Side-chain changes in a minibinder against Pyrodictium lipoate-protein ligase

The target was lipoate-protein ligase from Pyrodictium, or possibly one domain of it: MPHLVSSLHSVYKVIRIPGGKTLEITMTVDEECKIVYISISGDFFVYPPEALEMLERELQGCSNTDCITNMVSRTHKSAKALGFTWKQLAETITKLYRTACSSTDT

The starting design was a minibinder of 74 residues: DEELMRKAREAAKEYLKENGKEIELMQGYDVIYNGKLRILLIAITEDGKEHALIIEDGKAVPIKDFDVEELLNQ

Structure prediction before any mutation:
Amino acid sequence: MPHLVSSLHSVYKVIRIPGGKTLEITMTVDEECKIVYISISGDFFVYPPEALEMLERELQGCSNTDCITNMVSRTHKSAKALGFTWKQLAETITKLYRTACSSTDT
Amino acid sequence: DEELMRKAREAAKEYLKENGKEIELMQGYDVIYNGKLRILLIAITEDGKEHALIIEDGKAVPIKDFDVEELLNQ
């Protein structure tokens, strides 16, 4: 039987999107359900090109789903995406966050 | 360590792909297994099946008789 050592929990999800494209999200949360790392990649375009990197940075430190949806909403106001919608991205990150925290908090 | 976890995920993906499986979700944990620090990956494949994998020497090794609830409640 394995025994947990660390309070950090990593999750990874692949989402199939129309046109044979994918969206990949990696997320690590701490024991207090704070995002300490997130990476968003896949087969899409984002303009301006730095917007997604800035979103990743802003999502670090979020400790609830409202923080996540607020950061994605702010990015949507100043950026455009081809290959996913900002609503889909927010829903995907939020669902993955809940998965990560559910496993940590049981 | 994000780099170690990324390499672990790559090893798990390779193992599952060789068995004809595509990953939908993975959860990664640092564990003590057989007296050693290891990475445990719980993978859900697109067919809805769950796979528990220990990373040993850069390769994914399946674990039998594993209970995720028991892990999380210890």

All structures and binding outcomes described here were computed, and none was measured experimentally.

The first mutant combined Met26Val and Tyr29Phe in the binder's first strand. Met26 had paired backbones with target Tyr12 and packed against it, while Tyr29 had touched target Leu4 and hydrogen-bonded to His9. Predicted binding under these changes was severely impaired, and the starting design remained the running best. No reliable pose emerged, so neither change could be singled out.

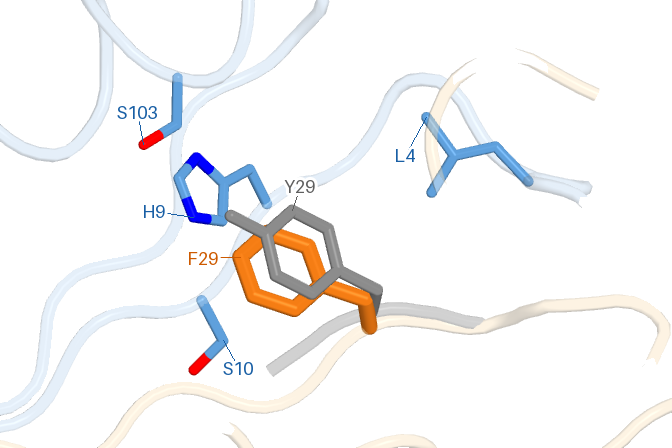
Tyr29Phe overlaid on the earlier pose, with the old side chain gray, the new one orange and target Leu4, His9, Ser10 and Ser103 blue. Dashes in these pictures mark polar contacts in a single prediction; the description keeps to bonds found in a majority of the models.

Leu40His, Glu70Asp and Asn73Leu were tried together. Leu40, in the second strand, had rested on target Pro2; in the second helix, Glu70 had touched target Met1 and Asn73 had grazed Thr106. The mutant's predicted affinity sank far below the running best. Its placement was uncertain, but a polar histidine may have suited the proline ring less well than leucine.

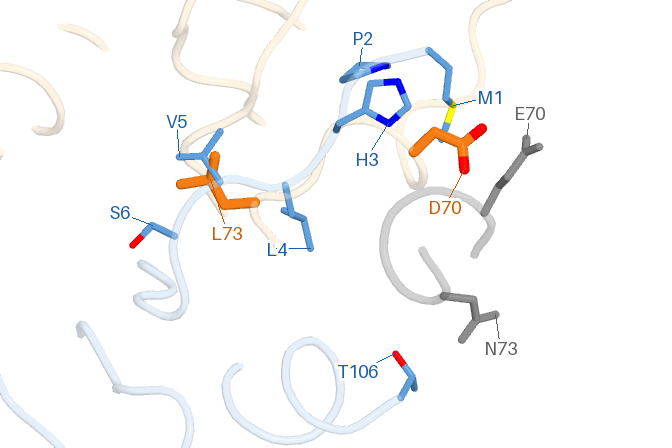
Asn73Leu and Glu70Asp on the earlier pose, near target Met1 to Ser6 and Thr106.

The next mutant carried Gln27Glu, Val31Ile, Leu40Asn and Leu71Phe. Gln27 had hydrogen-bonded to target His9 and Ser103, while the other three had packed around target Pro2. Together the changes greatly weakened modelled binding. The complex was poorly defined, leaving both the added charge and the reshaped hydrophobic cluster as possible causes.

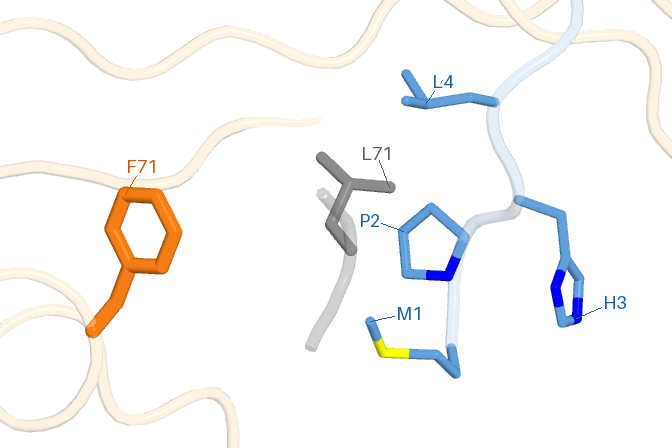
Leu71Phe on the earlier pose, beside target Met1 to Leu4.

Glu2Val, Glu24Lys, Leu71Gln and Gln74Glu followed. Glu2 and Gln74 had hydrogen-bonded to target Thr28 and His3, respectively, Glu24 had formed a salt bridge with target Lys13, and Leu71 had covered target Pro2 to Leu4. Binding was predicted to be severely impaired. No dependable pose was found, though repulsion between the new lysine and target Lys13 plausibly contributed.

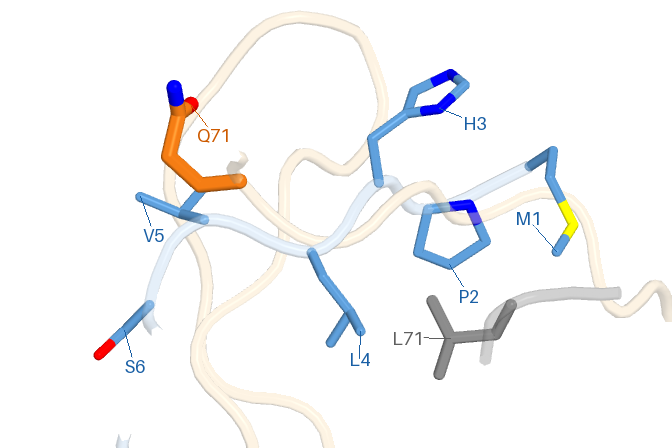
Leu71Gln on the earlier pose, with target Met1 to Ser6.

Arg9Lys and Gly28Asp altered two partners of target Ser10. Arg9 had hydrogen-bonded to it from the first helix, and Gly28 had paired with its backbone from the first strand. Computed affinity fell far below the running best. The binder could not be placed reliably, perhaps because an aspartate needed room that glycine had not.

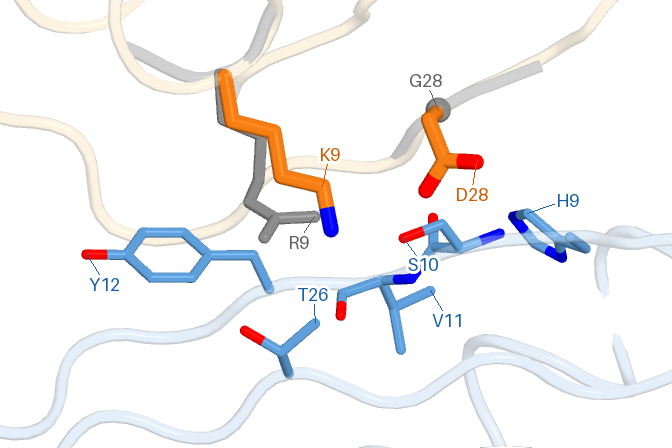
Gly28Asp and Arg9Lys on the earlier pose, near target His9 to Tyr12.

Tyr29Phe was then tried alone, removing the hydroxyl from a ring that had lain against target Leu4 and His9. The change greatly weakened predicted binding. Although no trustworthy pose resulted, the outcome suggested that the starting design relied on the tyrosine's hydrogen bond to target His9.

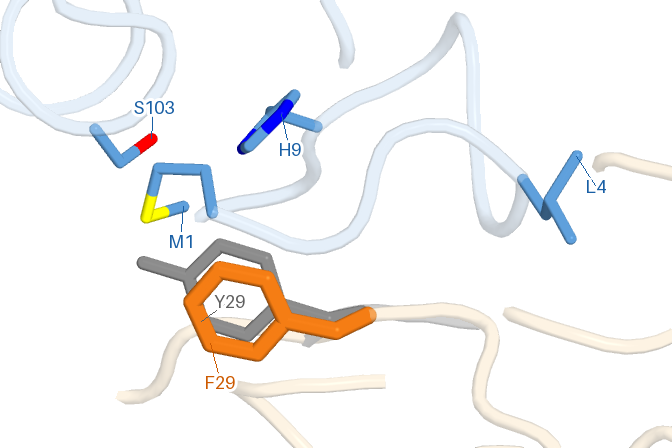
Tyr29Phe with target Met1, Leu4, His9 and Ser103.

Another mutant combined Arg9Ala, Gln27Ala, Ile32Gln and Leu37Gln. Arg9 had hydrogen-bonded to target Ser10 and Gln27 to target His9 and Ser103, while Ile32 and Leu37 had both touched target Val5. Modelled binding was badly impaired. The new contacts could not be established, but the loss of side-chain hydrogen bonds and of hydrophobic cover may both have mattered.

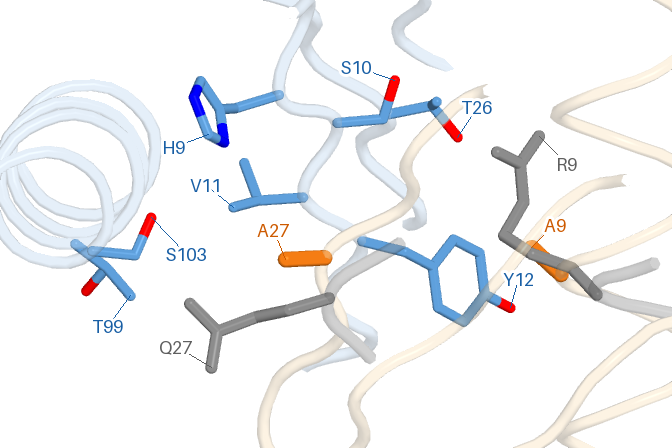
Gln27Ala and Arg9Ala with target His9 to Tyr12 and Ser103.

Glu2Phe was paired with Tyr29Asn. Glu2 had met target Thr28 and Tyr37 from the start of the first helix, and Tyr29 had contacted target Leu4 and His9. Expected affinity dropped far below the running best. The pose was unresolved, although asparagine was probably too small to reproduce the packing of an aromatic ring.

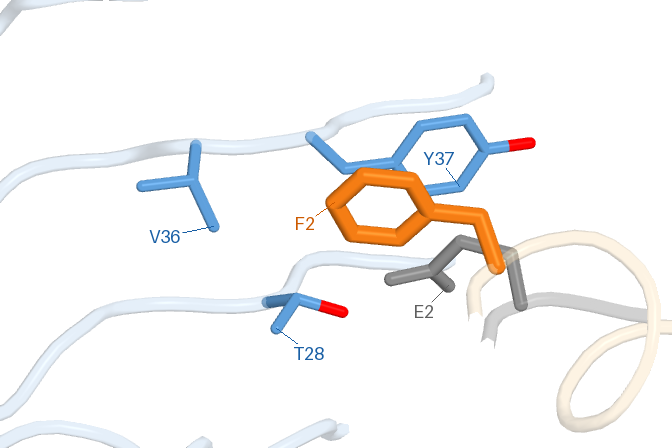
Glu2Phe with target Thr28, Val36 and Tyr37.

Leu40Gln and Glu46Tyr replaced a leucine lying on target Pro2 and a loop glutamate salt-bridged to target Arg16. The pair sharply weakened computed binding. No credible arrangement emerged, and either the added polarity near the proline or the lost charge near the arginine could have been responsible.

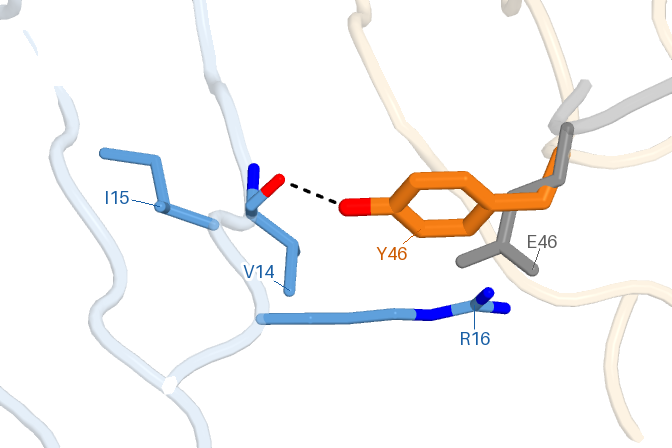
Glu46Tyr with target Val14, Ile15 and Arg16.

Lys13Trp, Glu24Met and Glu46Met came next. The binder's Lys13 had only brushed target Tyr12, whereas the glutamates had formed salt bridges with target Lys13 and Arg16. Predicted binding was severely impaired. The pose was unreliable, but methionine cannot form a salt bridge, so these basic target residues presumably lost useful partners.

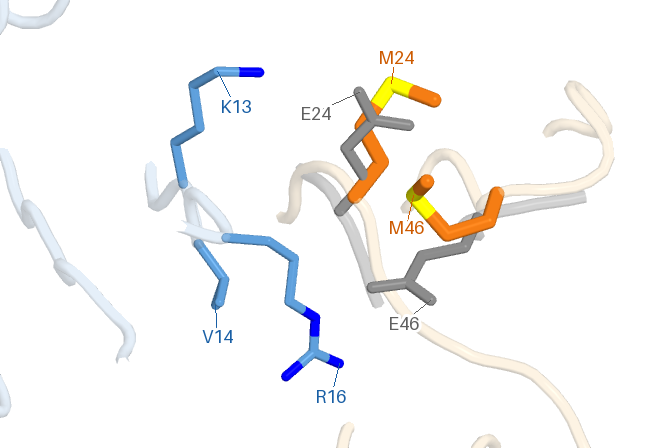
Glu24Met and Glu46Met on the earlier pose, with target Lys13, Val14 and Arg16.

Glu2Pro, Glu24Arg, Phe66Gln and Leu71Phe spanned the interface. Glu2 had contacted target Thr28 and Tyr37, Glu24 had paired with target Lys13, and Phe66 and Leu71 had both touched target Pro2. The mutant's modelled affinity sank below the running best. Its contacts were uncertain, though a positive charge facing target Lys13 was again a possible liability.

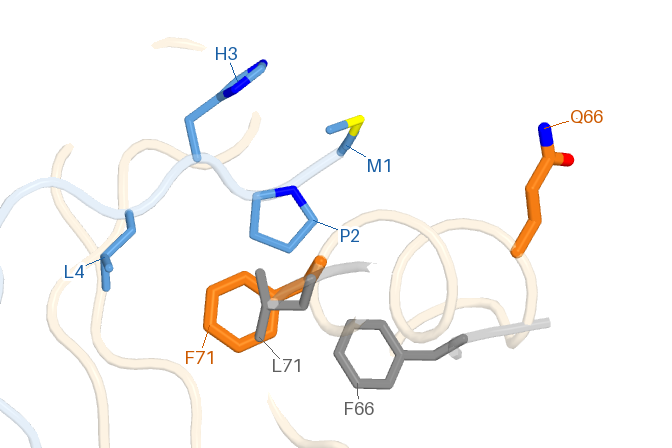
Leu71Phe and Phe66Gln with target Met1 to Leu4.

Glu24Asp, also made on the starting design, shortened the first-strand residue that had formed a salt bridge with target Lys13 and a backbone hydrogen bond with Val14. The change strengthened predicted binding, and this mutant became the running best. Aspartate kept both interactions, and binder Leu25 now packed against target Lys13. The shorter acid may have allowed a closer fit while preserving the charge pair.

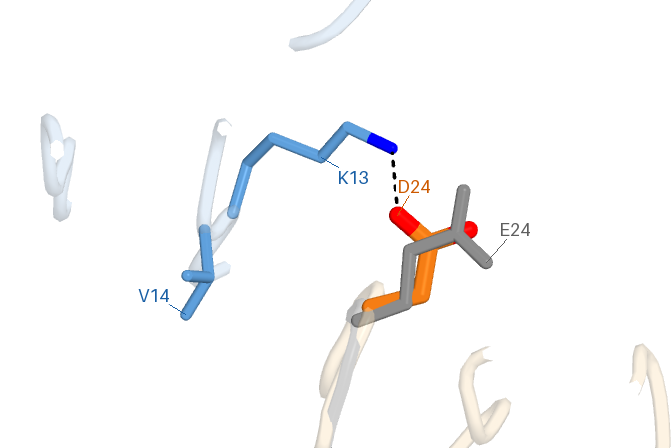
Glu24Asp with target Lys13 and Val14.

Ile32Val trimmed a first-strand residue that had paired with the backbone of target His3 and leaned on Val5. Computed binding was essentially preserved, and the change was not carried forward. Valine made the same contacts, suggesting that isoleucine's extra carbon added little.

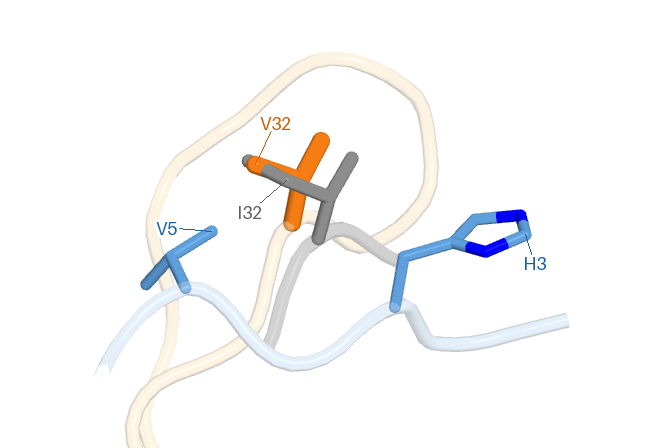
Ile32Val with target His3 and Val5.

Met26Val, Gln27Val, Asp30Leu and Val31His rewrote much of the first strand. Met26 had touched target Tyr12, Gln27 target His9 and Val11, Asp30 target Val5 and Ser6, and Val31 target Pro2 to Leu4. Predicted affinity fell far below the running best. No convincing pose remained; so many altered side chains may have disturbed the pairing of the strands.

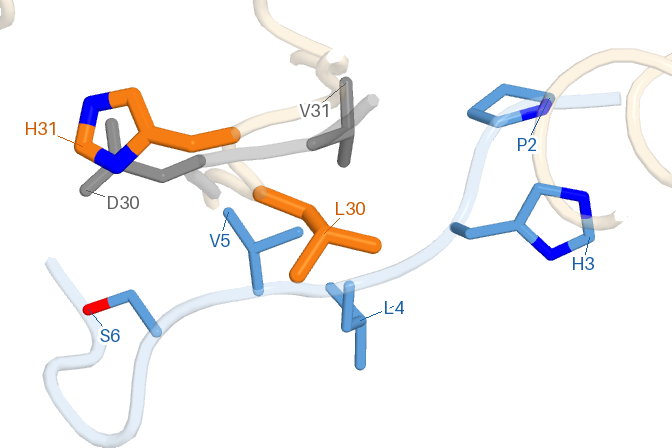
Asp30Leu and Val31His on the earlier pose, with target Pro2 to Ser6.

Arg9Leu was combined with Val31Leu. In the running best, Arg9 had lain against target Tyr12, and Val31 against target Pro2, His3 and Leu4. The pair strengthened modelled binding and was carried forward. Leu9 touched target Ser10, while Leu31 retained only Leu4. Elsewhere, binder Met5 reached target Leu8, Arg6 met target Tyr37, and Asp30 hydrogen-bonded to target Ser7, while binder Glu2, Lys13 and Tyr29 lost their hydrogen bonds to target Thr28, Tyr12 and His9. The gain may have come from this wider resettling, and could not be assigned to either change.

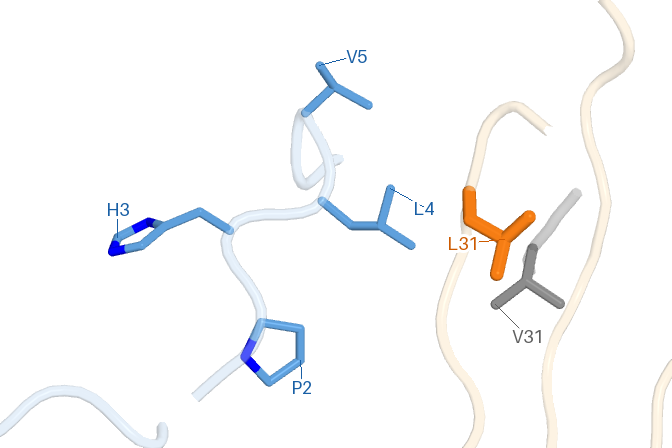
Val31Leu with target Pro2 to Val5.

Met26Ile, Tyr29Phe and the reversion Leu31Val followed. Met26 had paired with and packed against target Tyr12, Tyr29 had rested on target Leu4 and His9, and Leu31 had touched target Leu4. Predicted binding was improved, and all three changes were kept. Ile26 and Phe29 preserved their predecessors' contacts, and Val31 regained target Pro2 and His3. Binder Asp30, Leu40 and Phe66 added packing against target Ser7, Pro2 and Met1, respectively. Tyr29Phe alone had been very damaging in the starting design, but its hydrogen bond to target His9 had since disappeared, which may have made the hydroxyl dispensable.

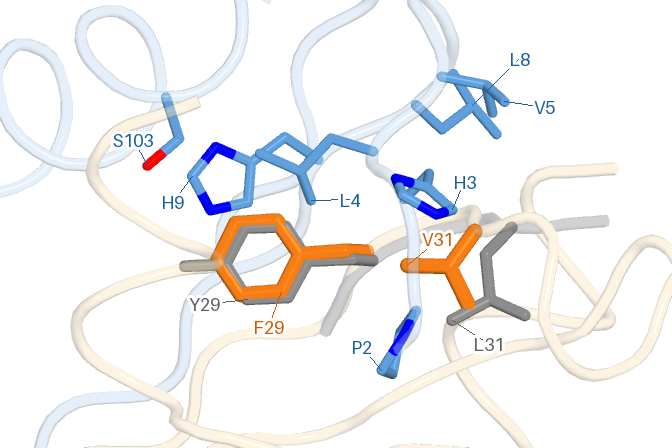
Tyr29Phe and Leu31Val with target Pro2 to Val5, Leu8 and His9.

The next mutant carried Glu2Val, Leu9Met, Ile32Glu and Leu71Phe. Glu2 had touched target Thr28 and Tyr37, and Leu9 by now only skimmed target Ser10, Tyr12 and Thr26. Ile32 had contacted target His3 and Val5, and Leu71 target Pro2 and Leu4. Expected affinity rose above the running best, and the mutant took its place. Val2 lay against target Val36 and Tyr37, Met9 stretched across target Ser10 to Tyr12, Phe71 added target Met1, and Gln74 gained packing against target His3. Glu32 kept its backbone bond but lost target Val5. Broader nonpolar packing from both helices was a plausible explanation, although Glu2Val and Leu71Phe had each appeared in poorer mutants and neither was tested alone.

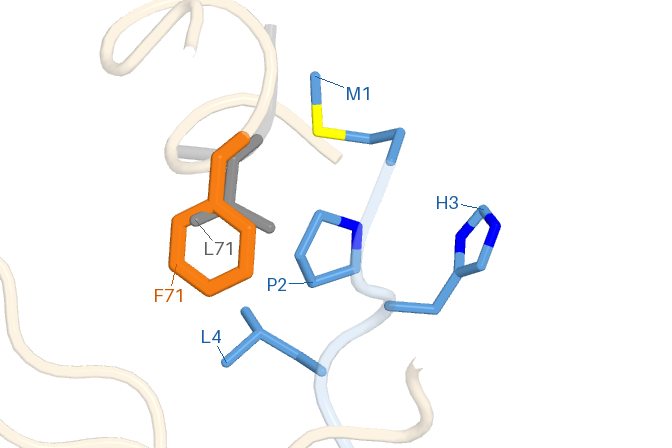
Leu71Phe with target Met1 to Leu4.

Met5Phe, Met9Thr and Asp24Gln were then introduced. The two first-helix methionines had together covered target Leu8 and Ser10 to Tyr12, and Asp24 had held the salt bridge to target Lys13. These changes greatly weakened predicted binding and were discarded. Phe5 kept the same partners, but Thr9 reached only target Tyr12, Gln24 retained just its backbone bond to target Val14, and binder Leu40 left target Pro2. Reduced packing and the missing salt bridge were the likeliest causes.

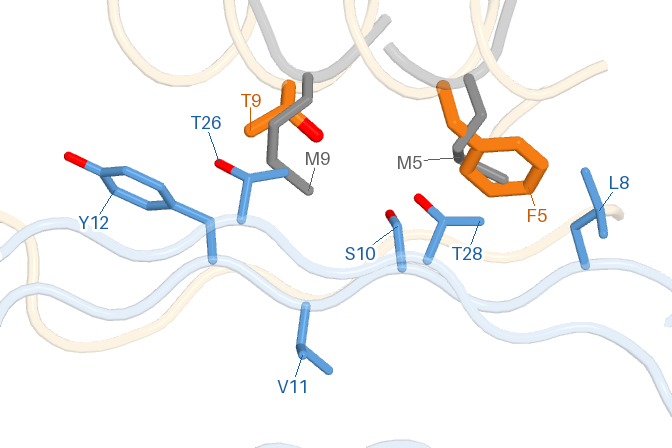
Met9Thr and Met5Phe with target Leu8 and Ser10 to Tyr12.

Glu70Arg reversed the charge of a second-helix residue that had rested against target Met1. Computed binding was about preserved, and the running best stayed as it was. Arg70 still touched target Met1, although binder Phe71 lost its contact with target Leu4. The sign of the charge seemed to matter little, perhaps because either long side chain could supply the packing.

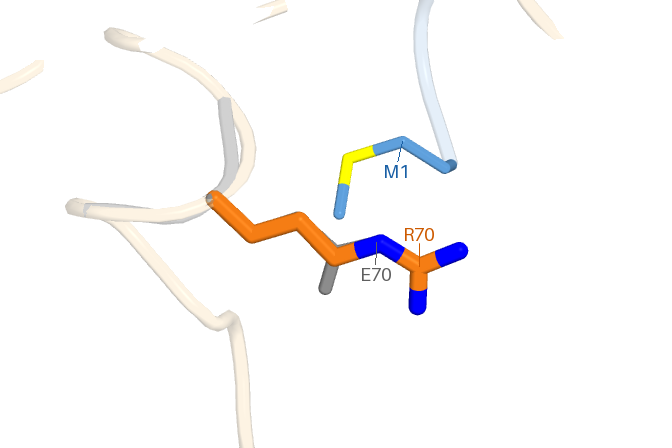
Glu70Arg with target Met1.

The best design overall carried Glu2Val, Arg9Met, Glu24Asp, Met26Ile, Tyr29Phe, Ile32Glu and Leu71Phe. Its interface was modelled with confidence, and it was predicted to bind far better than the starting design. Its sequence was: DVELMRKAMEAAKEYLKENGKEIDLIQGFDVEYNGKLRILLIAITEDGKEHALIIEDGKAVPIKDFDVEEFLNQ

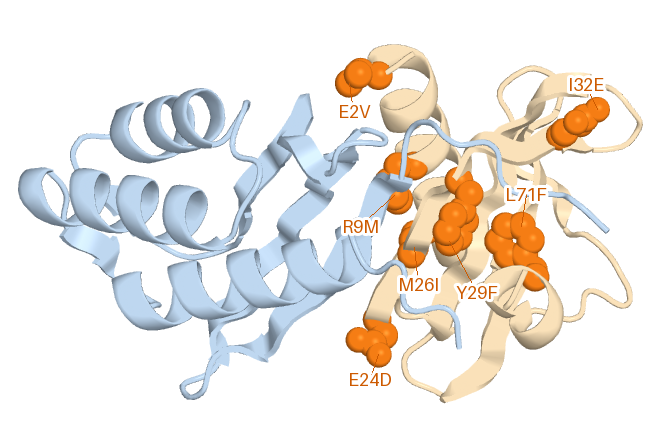
The whole final complex, with the target pale blue, the binder pale orange and the side chains that differ from the start as orange spheres.

The predictions favored a binder whose first strand ran along the target's N-terminal segment, with binder positions 24, 26, 28, 30 and 32 making backbone hydrogen bonds to target Val14, Tyr12, Ser10, Val5 and His3. At one end they favored acids facing target Lys13 and Arg16, namely Asp24, the only change to improve the design on its own, and Glu46. Along the strand, the preferred design placed Ile26 against target Tyr12, Gln27 and an aromatic residue 29 against target His9, glycine at 28, and Asp30 beside target Ser7. Hydrophobic binder residues Val31, Tyr33, Leu40, Phe66 and Phe71 gathered around target Pro2, while Val2, Met5 and Met9 supplied nonpolar packing from the first helix.

The predictions disfavored mutants with a neutral or positive residue at binder position 24, no acid at 46, a polar residue at 40, 66 or 71, a short side chain at 9, or a replacement for Gln27 or Gly28, although all of this evidence came from combined changes. Positions 32 and 70 were more permissive. At position 29 they favored keeping the tyrosine hydroxyl while it bonded to target His9, and accepted phenylalanine only in a design that had already lost that bond.